A leucine in a surface loop sits at the heart of this binding site, with an arginine on one side and an isoleucine on the other. It belongs to the small ribosomal subunit protein eS24 from Thermofilum, and around it lie several more arginines and a phenylalanine on a nearby helix. The binder is a 64-residue helical miniprotein. All structures and outcomes described here are predicted by a model, and none comes from experiment.

Target sequence: MQSARSDVKVSMVSDRLNRLIGRREVRIAVEHPGTGTPSRKEIAERVKALLNLTERHVIIVKKILTEYGLGRSNVLVHIYDEVERAKRFEPVHLLKKHGLTEAASSGSTQG

Starting binder: GYLSKKEKEELLKMLKETIEERDGKSPEYLKAFEKFKKEILKNPYTEKELEDKAEEFLKKIFNF

Backbone model:
């Protein structure tokens, strides 16, 4: 099930580096005409490709704001170089959604 | 080199936003942040030095 939806397009709106906490803060536009809002997992995969990120980077999808009727979403993404920094600054429920906690790796849910 | 006043202010603004994201607009954390900001703006720092100072500050207020 690795097929990405080919009609979904991602573009960068802004890119800001929050150096004092080691976080890259990126806003992206996701165009998904005629379809529902993409999942956080799909968004993270496309951000990884868009920004040439590696498996070492930690990608947290913070907010998805969909413009209903336009098939477009504005997404705020936080990117860290280390999981320890993400754990300091992101709420546990987002870490779980992104498979970044020990509880999320227990195998009772998909990560 | 040493950061300009403008560069320090931009970095501190993002730090303040991070504190507010994590724990809201707590008067205690915001008061501590303003004291930290005042000290940072009074003295010269390289980016690395400011990063180290910010790490120490965050560890203190959030008890990492």
């Amino acid at each position: 099930m690795q097929s990405a939806r080919s009609d979904v397009k991602v573009s960068m709106v802004s890119d800001r580096l929050n150096r004092l906490i080691g976080r890259r803060e990126v806003r992206i536009a996701v165009e998904h005409p005629g379809t529902g809002t993409p999942s956080r997992k799909e968004i993270a995969e496309r951000v990884k490709a868009l920004l040439n990120l590696t498996e070492r980077h930690v990608i947290i999808v913070k907010k998805i704001l969909t413009e209903y009727g336009l098939g477009r979403s504005n997404v705020l993404v936080h990117i860290y170089d280390e999981v320890e920094r993400a754990k300091r600054f992101e709420p546990v429920h987002l870490l779980k959604k992104h498979g970044l906690t020990e509880a999320a790796s227990s195998g009772s849910t998909q990560g | 080199g040493y950061l300009s006043k403008k560069e320090k202010e931009e970095l501190l603004k993002m730090l303040k936003e991070t504190i507010e994201e994590r724990d809201g607009k707590s008067p205690e954390y915001l008061k501590a942040f303003e004291k930290f900001k005042k000290e940072i703006l009074k003295n010269p720092y390289t980016e690395k030095e400011l990063e180290d100072k910010a790490e120490e500050f965050l560890k203190k207020i959030f008890n990492f």

The binder meets the target mainly through helices 1 and 3. Its L11, L15, L50 and A54 surround that loop leucine, the target's L20, while its T18, L58 and F64 gather around target F89. Binder glutamates pair with the arginines at the rim. Each mutant is built from the baseline, the best design so far, and compared with it.

We begin with E47→M in helix 3. The binder's glutamate lies against target R19 and forms a salt bridge with it. With E47→M, the binder is expected to bind more tightly. Methionine gives up the salt bridge but still rests against R19. An exposed ion pair often earns little, because water competes for both charges, and a flexible nonpolar chain may be a better partner for the arginine's hydrocarbon stem. This mutant becomes the baseline.

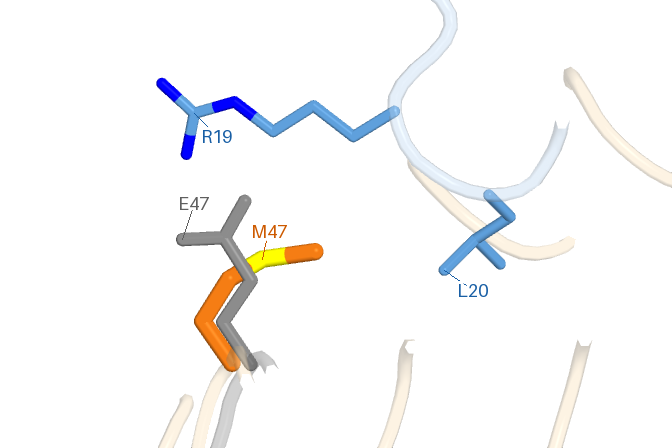
E47→M beside target R19 and L20, with the old side chain in gray, the new one in orange and target residues in blue. Here and below, any dashes link polar atoms that lie close in one sampled model; some don't hold up in repeat predictions, and the text doesn't count them.

The next mutant combines R22→M and L50→Y. Binder R22, in helix 1, hydrogen-bonds to the backbone of target R88 and touches F89, while binder L50, in helix 3, contacts target L20. The double mutant is predicted to bind the target far less avidly than the baseline. The model cannot place it on the target with confidence, so there are no new contacts to inspect. Methionine cannot supply the hydrogen bond, and tyrosine may be too large for the space beside L20, but either change could be responsible.

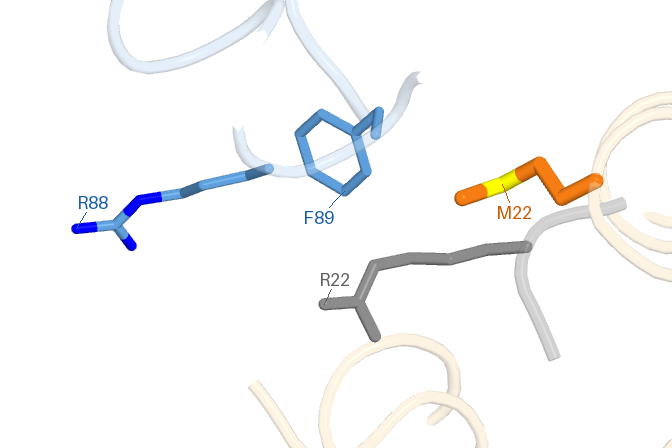
The R22→M substitution, with target R88 and F89.

Now take L12→Q, at a helix 1 position that only grazes target L20. The modelled complex bearing L12→Q is likely looser than the baseline complex. Glutamine has the same marginal contact, so the interface offers no explanation. Perhaps the leucine helps hold the binder's own helices together, a job for which a polar amide is less suited.

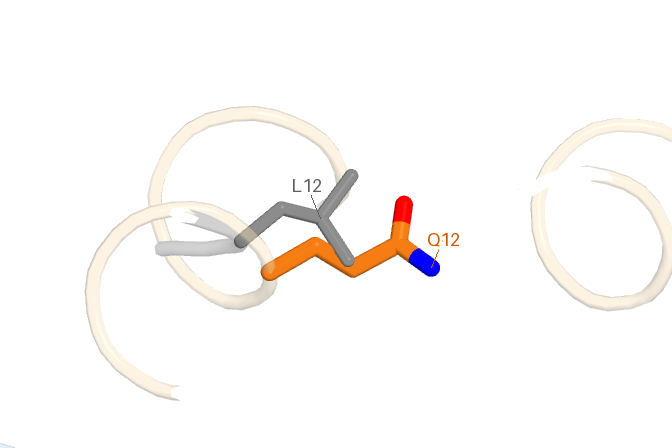
The L12→Q substitution, with no target residue near enough to be drawn.

M47→H returns to the binder methionine that rests against target R19. This variant is predicted to show much weaker binding than the baseline. Histidine keeps the contact and even adds a hydrogen bond to R19. Glutamate and histidine both make polar interactions here, yet both fare worse than methionine, which suggests that a pliable, nonpolar surface is worth more at this position. M47 stays.

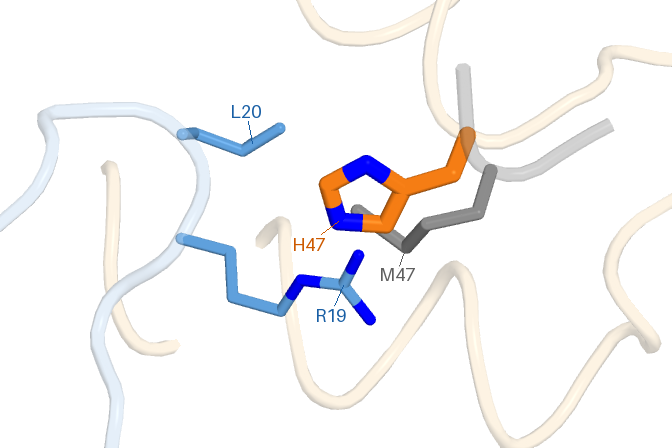
The M47→H substitution, with target R19 and L20.

Consider E55→K together with F64→A. Binder E55, in helix 3, forms salt bridges with target R85 and R88, and the binder's terminal F64 leans on target R88 and F89. The pair is predicted to weaken the interaction greatly. Lysine finds no lasting partner on the target, and alanine only brushes R88. Elsewhere, binder T18 gains a hydrogen bond to target R23, and binder E17 comes close to the like charge of target E25. Placing a positive charge opposite arginines is a plausible cause, although the phenyl ring is lost at the same time.

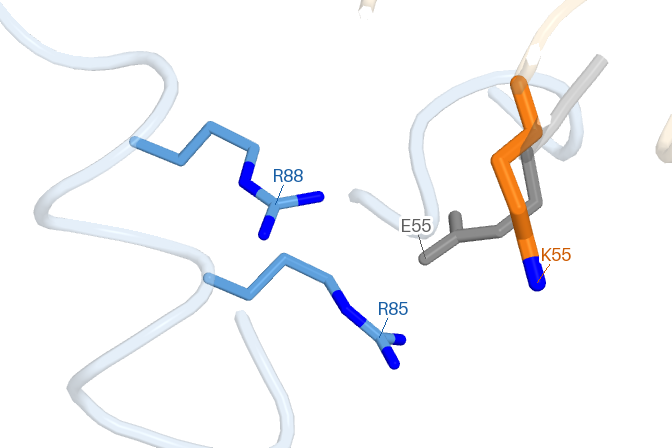
The E55→K substitution, with target R85 and R88.

L58→I changes the shape of a helix 3 side chain that contacts target F89. Our model suggests that it has little effect on recognition of the target. Isoleucine reaches F89 as leucine does. The two are equal in size and similarly hydrophobic, and the site apparently accepts either branching pattern. With nothing gained, the baseline keeps L58.

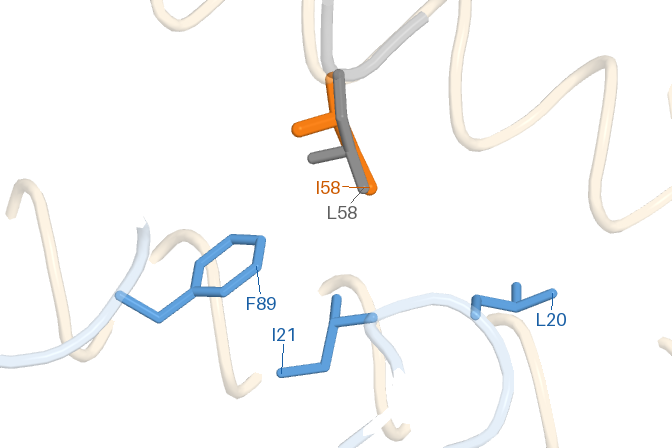
The L58→I substitution, with target L20, I21 and F89.

In the mutant carrying L12→V and E51→Q, both original residues are peripheral. Binder L12 skims target L20, and binder E51, in helix 3, lightly touches target R19 and L20. With these substitutions, the binder is expected to bind far less tightly. Valine remains marginal, while glutamine settles against L20 and hydrogen-bonds to the backbone of R19. These added contacts do not explain the loss. Valine's low helix propensity could contribute, as could removing a negative charge near an arginine.

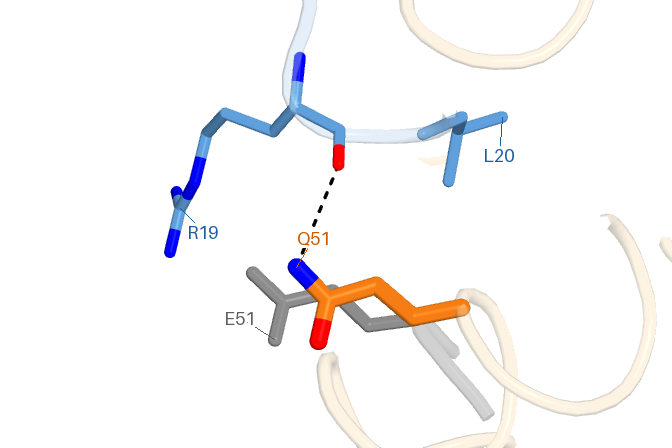
The E51→Q substitution, with target R19 and L20.

F64→E replaces the binder's terminal ring, which lies against target R88 and F89, with a carboxylate. By prediction, the F64→E mutant should bind the target about as avidly as the baseline. Glutamate forms a salt bridge with R88, and binder F62 now touches that arginine too. These interactions seem to make up for the lost aromatic contact. The ring is therefore replaceable, though the baseline retains it.

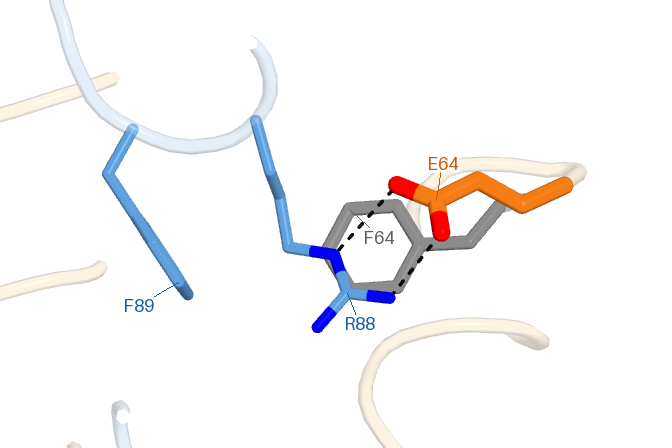
The F64→E substitution, with target R88 and F89.

K53→A shortens a helix 3 lysine that has no persistent contact with the target. The resulting complex is likely little different from that of the baseline. Alanine makes no contact either, and it is well suited to a helix, so the substitution probably disturbs neither interface nor fold. It is not adopted.

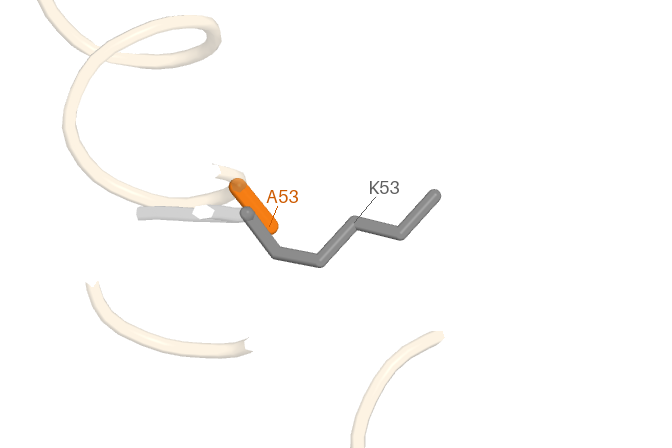
The K53→A substitution, with no target residue within drawing range.

Next comes E21→Y in helix 1. The binder's glutamate has mixed surroundings, forming a salt bridge with target R23 while sitting near the like charge of target E90. The E21→Y variant is expected to show weaker binding than the baseline. Tyrosine reaches target K62, H78, E90 and P91 and hydrogen-bonds to E90, but the salt bridge disappears and binder T18 loses touch with target F89. The broader contact at the edge evidently fails to repay those losses.

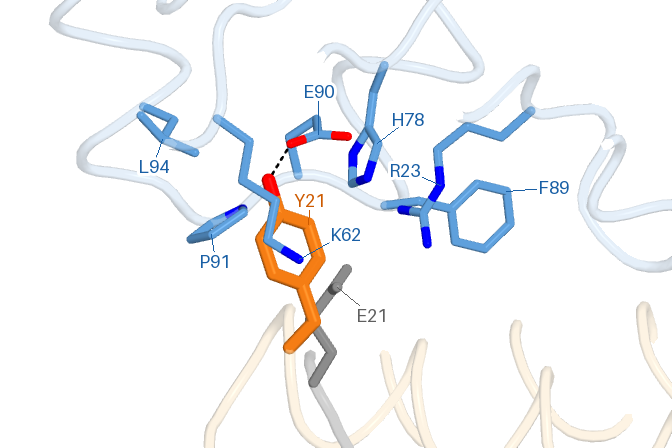
The E21→Y substitution, with target R23, K62, H78, F89, E90, P91 and L94.

L50→I and A54→Y alter neighboring turns of helix 3, where both binder residues contact target L20. Together they are predicted to weaken the interaction severely, and no reliable bound arrangement emerges. The simplest reading is steric: alanine leaves room for the target's leucine, and tyrosine would fill that room. The isoleucine could also be at fault, since the substitutions are not examined separately.

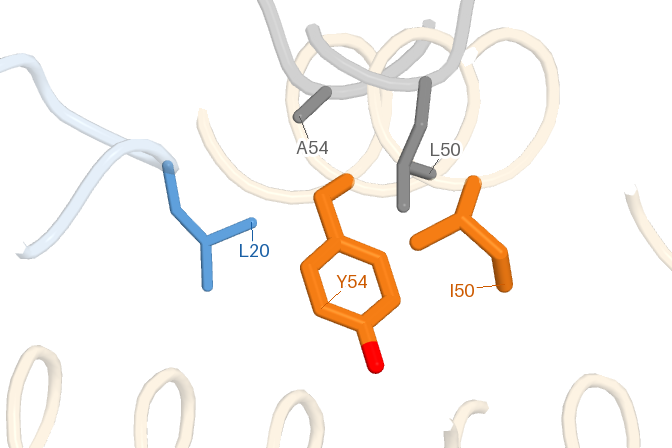
The A54→Y and L50→I substitutions, with target L20.

E51→F puts an aromatic ring where the binder's glutamate only brushes target R19 and L20. Our model suggests that this strongly hinders recognition of the target. Phenylalanine does make fuller contact with L20, as glutamine did in the earlier double mutant. One possibility is that pressing on L20 from this position disturbs its fit among the other binder side chains, though the contacts alone do not establish this.

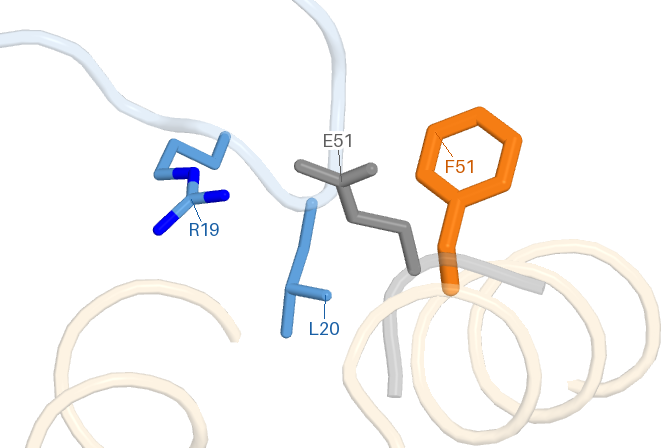
The E51→F substitution, with target R19 and L20.

Another mutant pairs L11→E with K60→R. Binder L11, in helix 1, lies against target L20, whereas binder K60, in helix 3, makes no sustained contact. With both substitutions, the binder is expected to bind more tightly. Glutamate keeps the L20 contact, presumably through its methylene groups, and arginine stays clear of the target. No new salt bridge to the target accounts for the gain. Extra negative charge may suit this arginine-rich surface, or R60 may steady the binder's helix, and neither can be credited alone. Both join M47 in the new baseline.

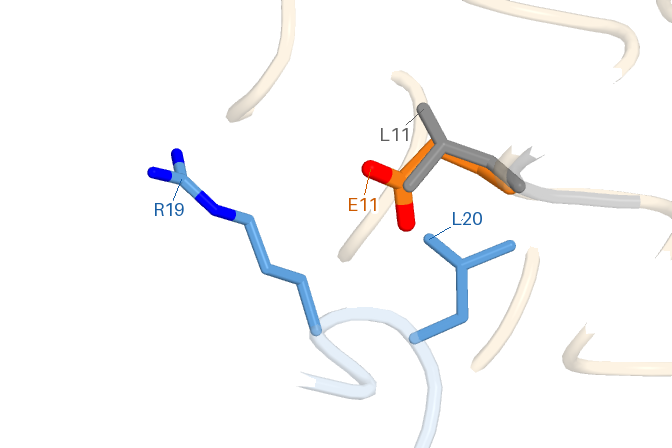
The L11→E substitution, with target R19 and L20.

Now consider T18→V with L58→T. Binder T18, in helix 1, hydrogen-bonds to target N18 and touches I21 and F89, and binder L58 also contacts target F89. This mutant is predicted to bind the target less avidly than the baseline. Valine keeps the nonpolar contacts without the hydrogen bond, and threonine still reaches F89. Binder M14 gains a backbone hydrogen bond to target N18, binder F62 replaces F64 against target F89, and binder E17 approaches target E25. Either the missing hydroxyl at 18 or the smaller, more polar residue at 58 could explain the decline.

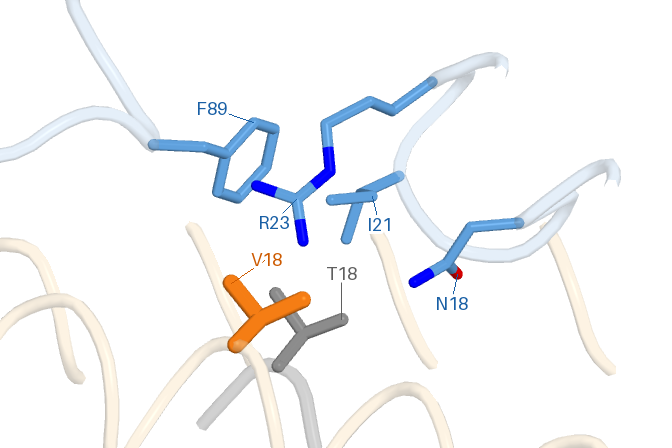
The T18→V substitution from the mutant that also carries L58→T, with target N18, I21, R23 and F89.

T18→V is then combined with E51→I, changing the binder threonine that bonds to target N18 and the glutamate at the fringe of target R19 and L20. The modelled complex is likely about as tight as with the baseline. Valine again touches target I21 and F89 without the hydrogen bond, and binder E17 again nears target E25. Isoleucine, unlike glutamine or phenylalanine, remains at the fringe. Position 51 can thus lose its charge in this setting, and staying off L20 may matter more. The baseline is unchanged.

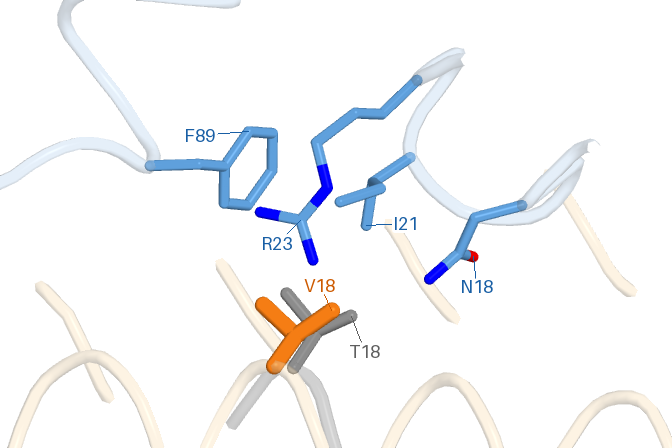
The T18→V substitution from the mutant that also carries E51→I, with target N18, I21, R23 and F89.

G1→S and K37→R involve the binder's first residue and a helix 2 lysine, neither of which engages the target. This variant is expected to show binding on par with the baseline. The new residues make no lasting contacts either, as is reasonable for conservative changes away from the interface, and they are not carried forward.

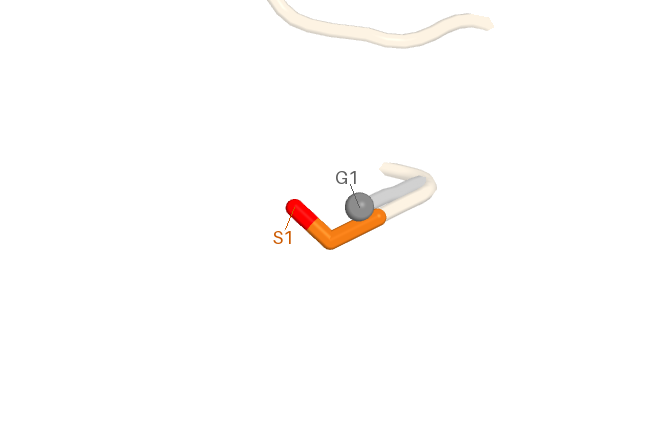
The G1→S substitution, with no target residue close enough to appear.

T18→V by itself isolates the hydroxyl of the binder threonine, which bonds to target N18 while the residue also rests against I21 and F89. The substitution is predicted to weaken the interaction. Valine has nearly the same shape and preserves the nonpolar contacts, so the missing hydrogen bond is the likely cause. This loss could also account for the decline seen with L58→T, and it hints that E51→I offset a penalty, although the contacts do not show how.

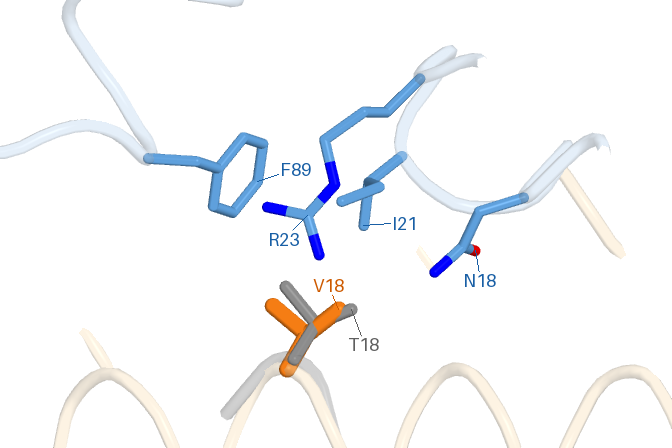
The T18→V substitution alone, with target N18, I21, R23 and F89.

E21→Q neutralizes the binder glutamate that pairs with target R23 and lies near target E90. Our model suggests that it hinders recognition of the target. Glutamine still hydrogen-bonds to R23 and removes the clash of charges with E90, but it cannot form a salt bridge. Since tyrosine also falls short here, attraction to R23 probably outweighs repulsion from E90.

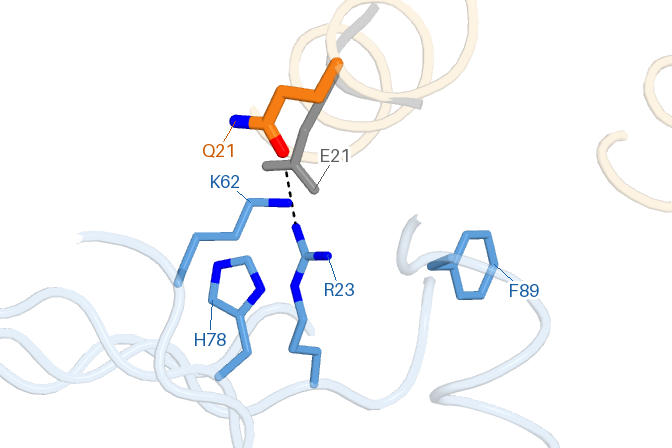
The E21→Q substitution, with target R23, K62, H78 and F89.

The best design overall carries L11→E, E47→M and K60→R. It is predicted to bind more tightly than the starting binder, and its interface is modelled with confidence.

Final binder: GYLSKKEKEEELKMLKETIEERDGKSPEYLKAFEKFKKEILKNPYTMKELEDKAEEFLKRIFNF

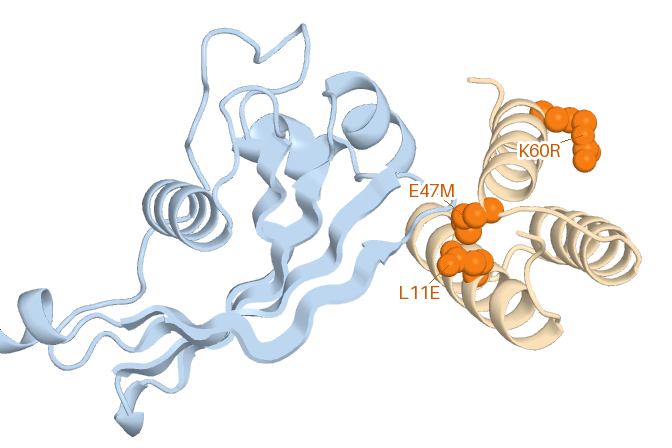
The whole final complex, with the target in pale blue, the binder in pale orange and the side chains that differ from the start as orange spheres.

For this target, the predictions favor a close, uncrowded fit around L20, supplied by binder L15, L50 and A54 and flanked by E11, which is supported only in combination with R60. Aromatic residues at binder positions 50, 51 and 54 appear only in much poorer designs, with the direct evidence at 51. Beside target R19, position 47 does best with flexible, nonpolar methionine. Beside target F89, position 58 accepts leucine or isoleucine, and position 64 can use either phenylalanine or a glutamate that reaches target R88.

The favored polar contacts are a threonine hydroxyl at binder position 18 for target N18 and a negative charge at 21 for target R23. Binder E55, facing target R85 and R88, and binder R22, bonded to the R88 backbone, are prudent to keep, though each is changed only alongside another residue. Binder M14 and E17 hold the target's strand at R16 to N18 and remain untested. The predictions also favor keeping L12 despite its slight contact, and they discourage trading a well-fitted side chain for one that merely touches more of the target.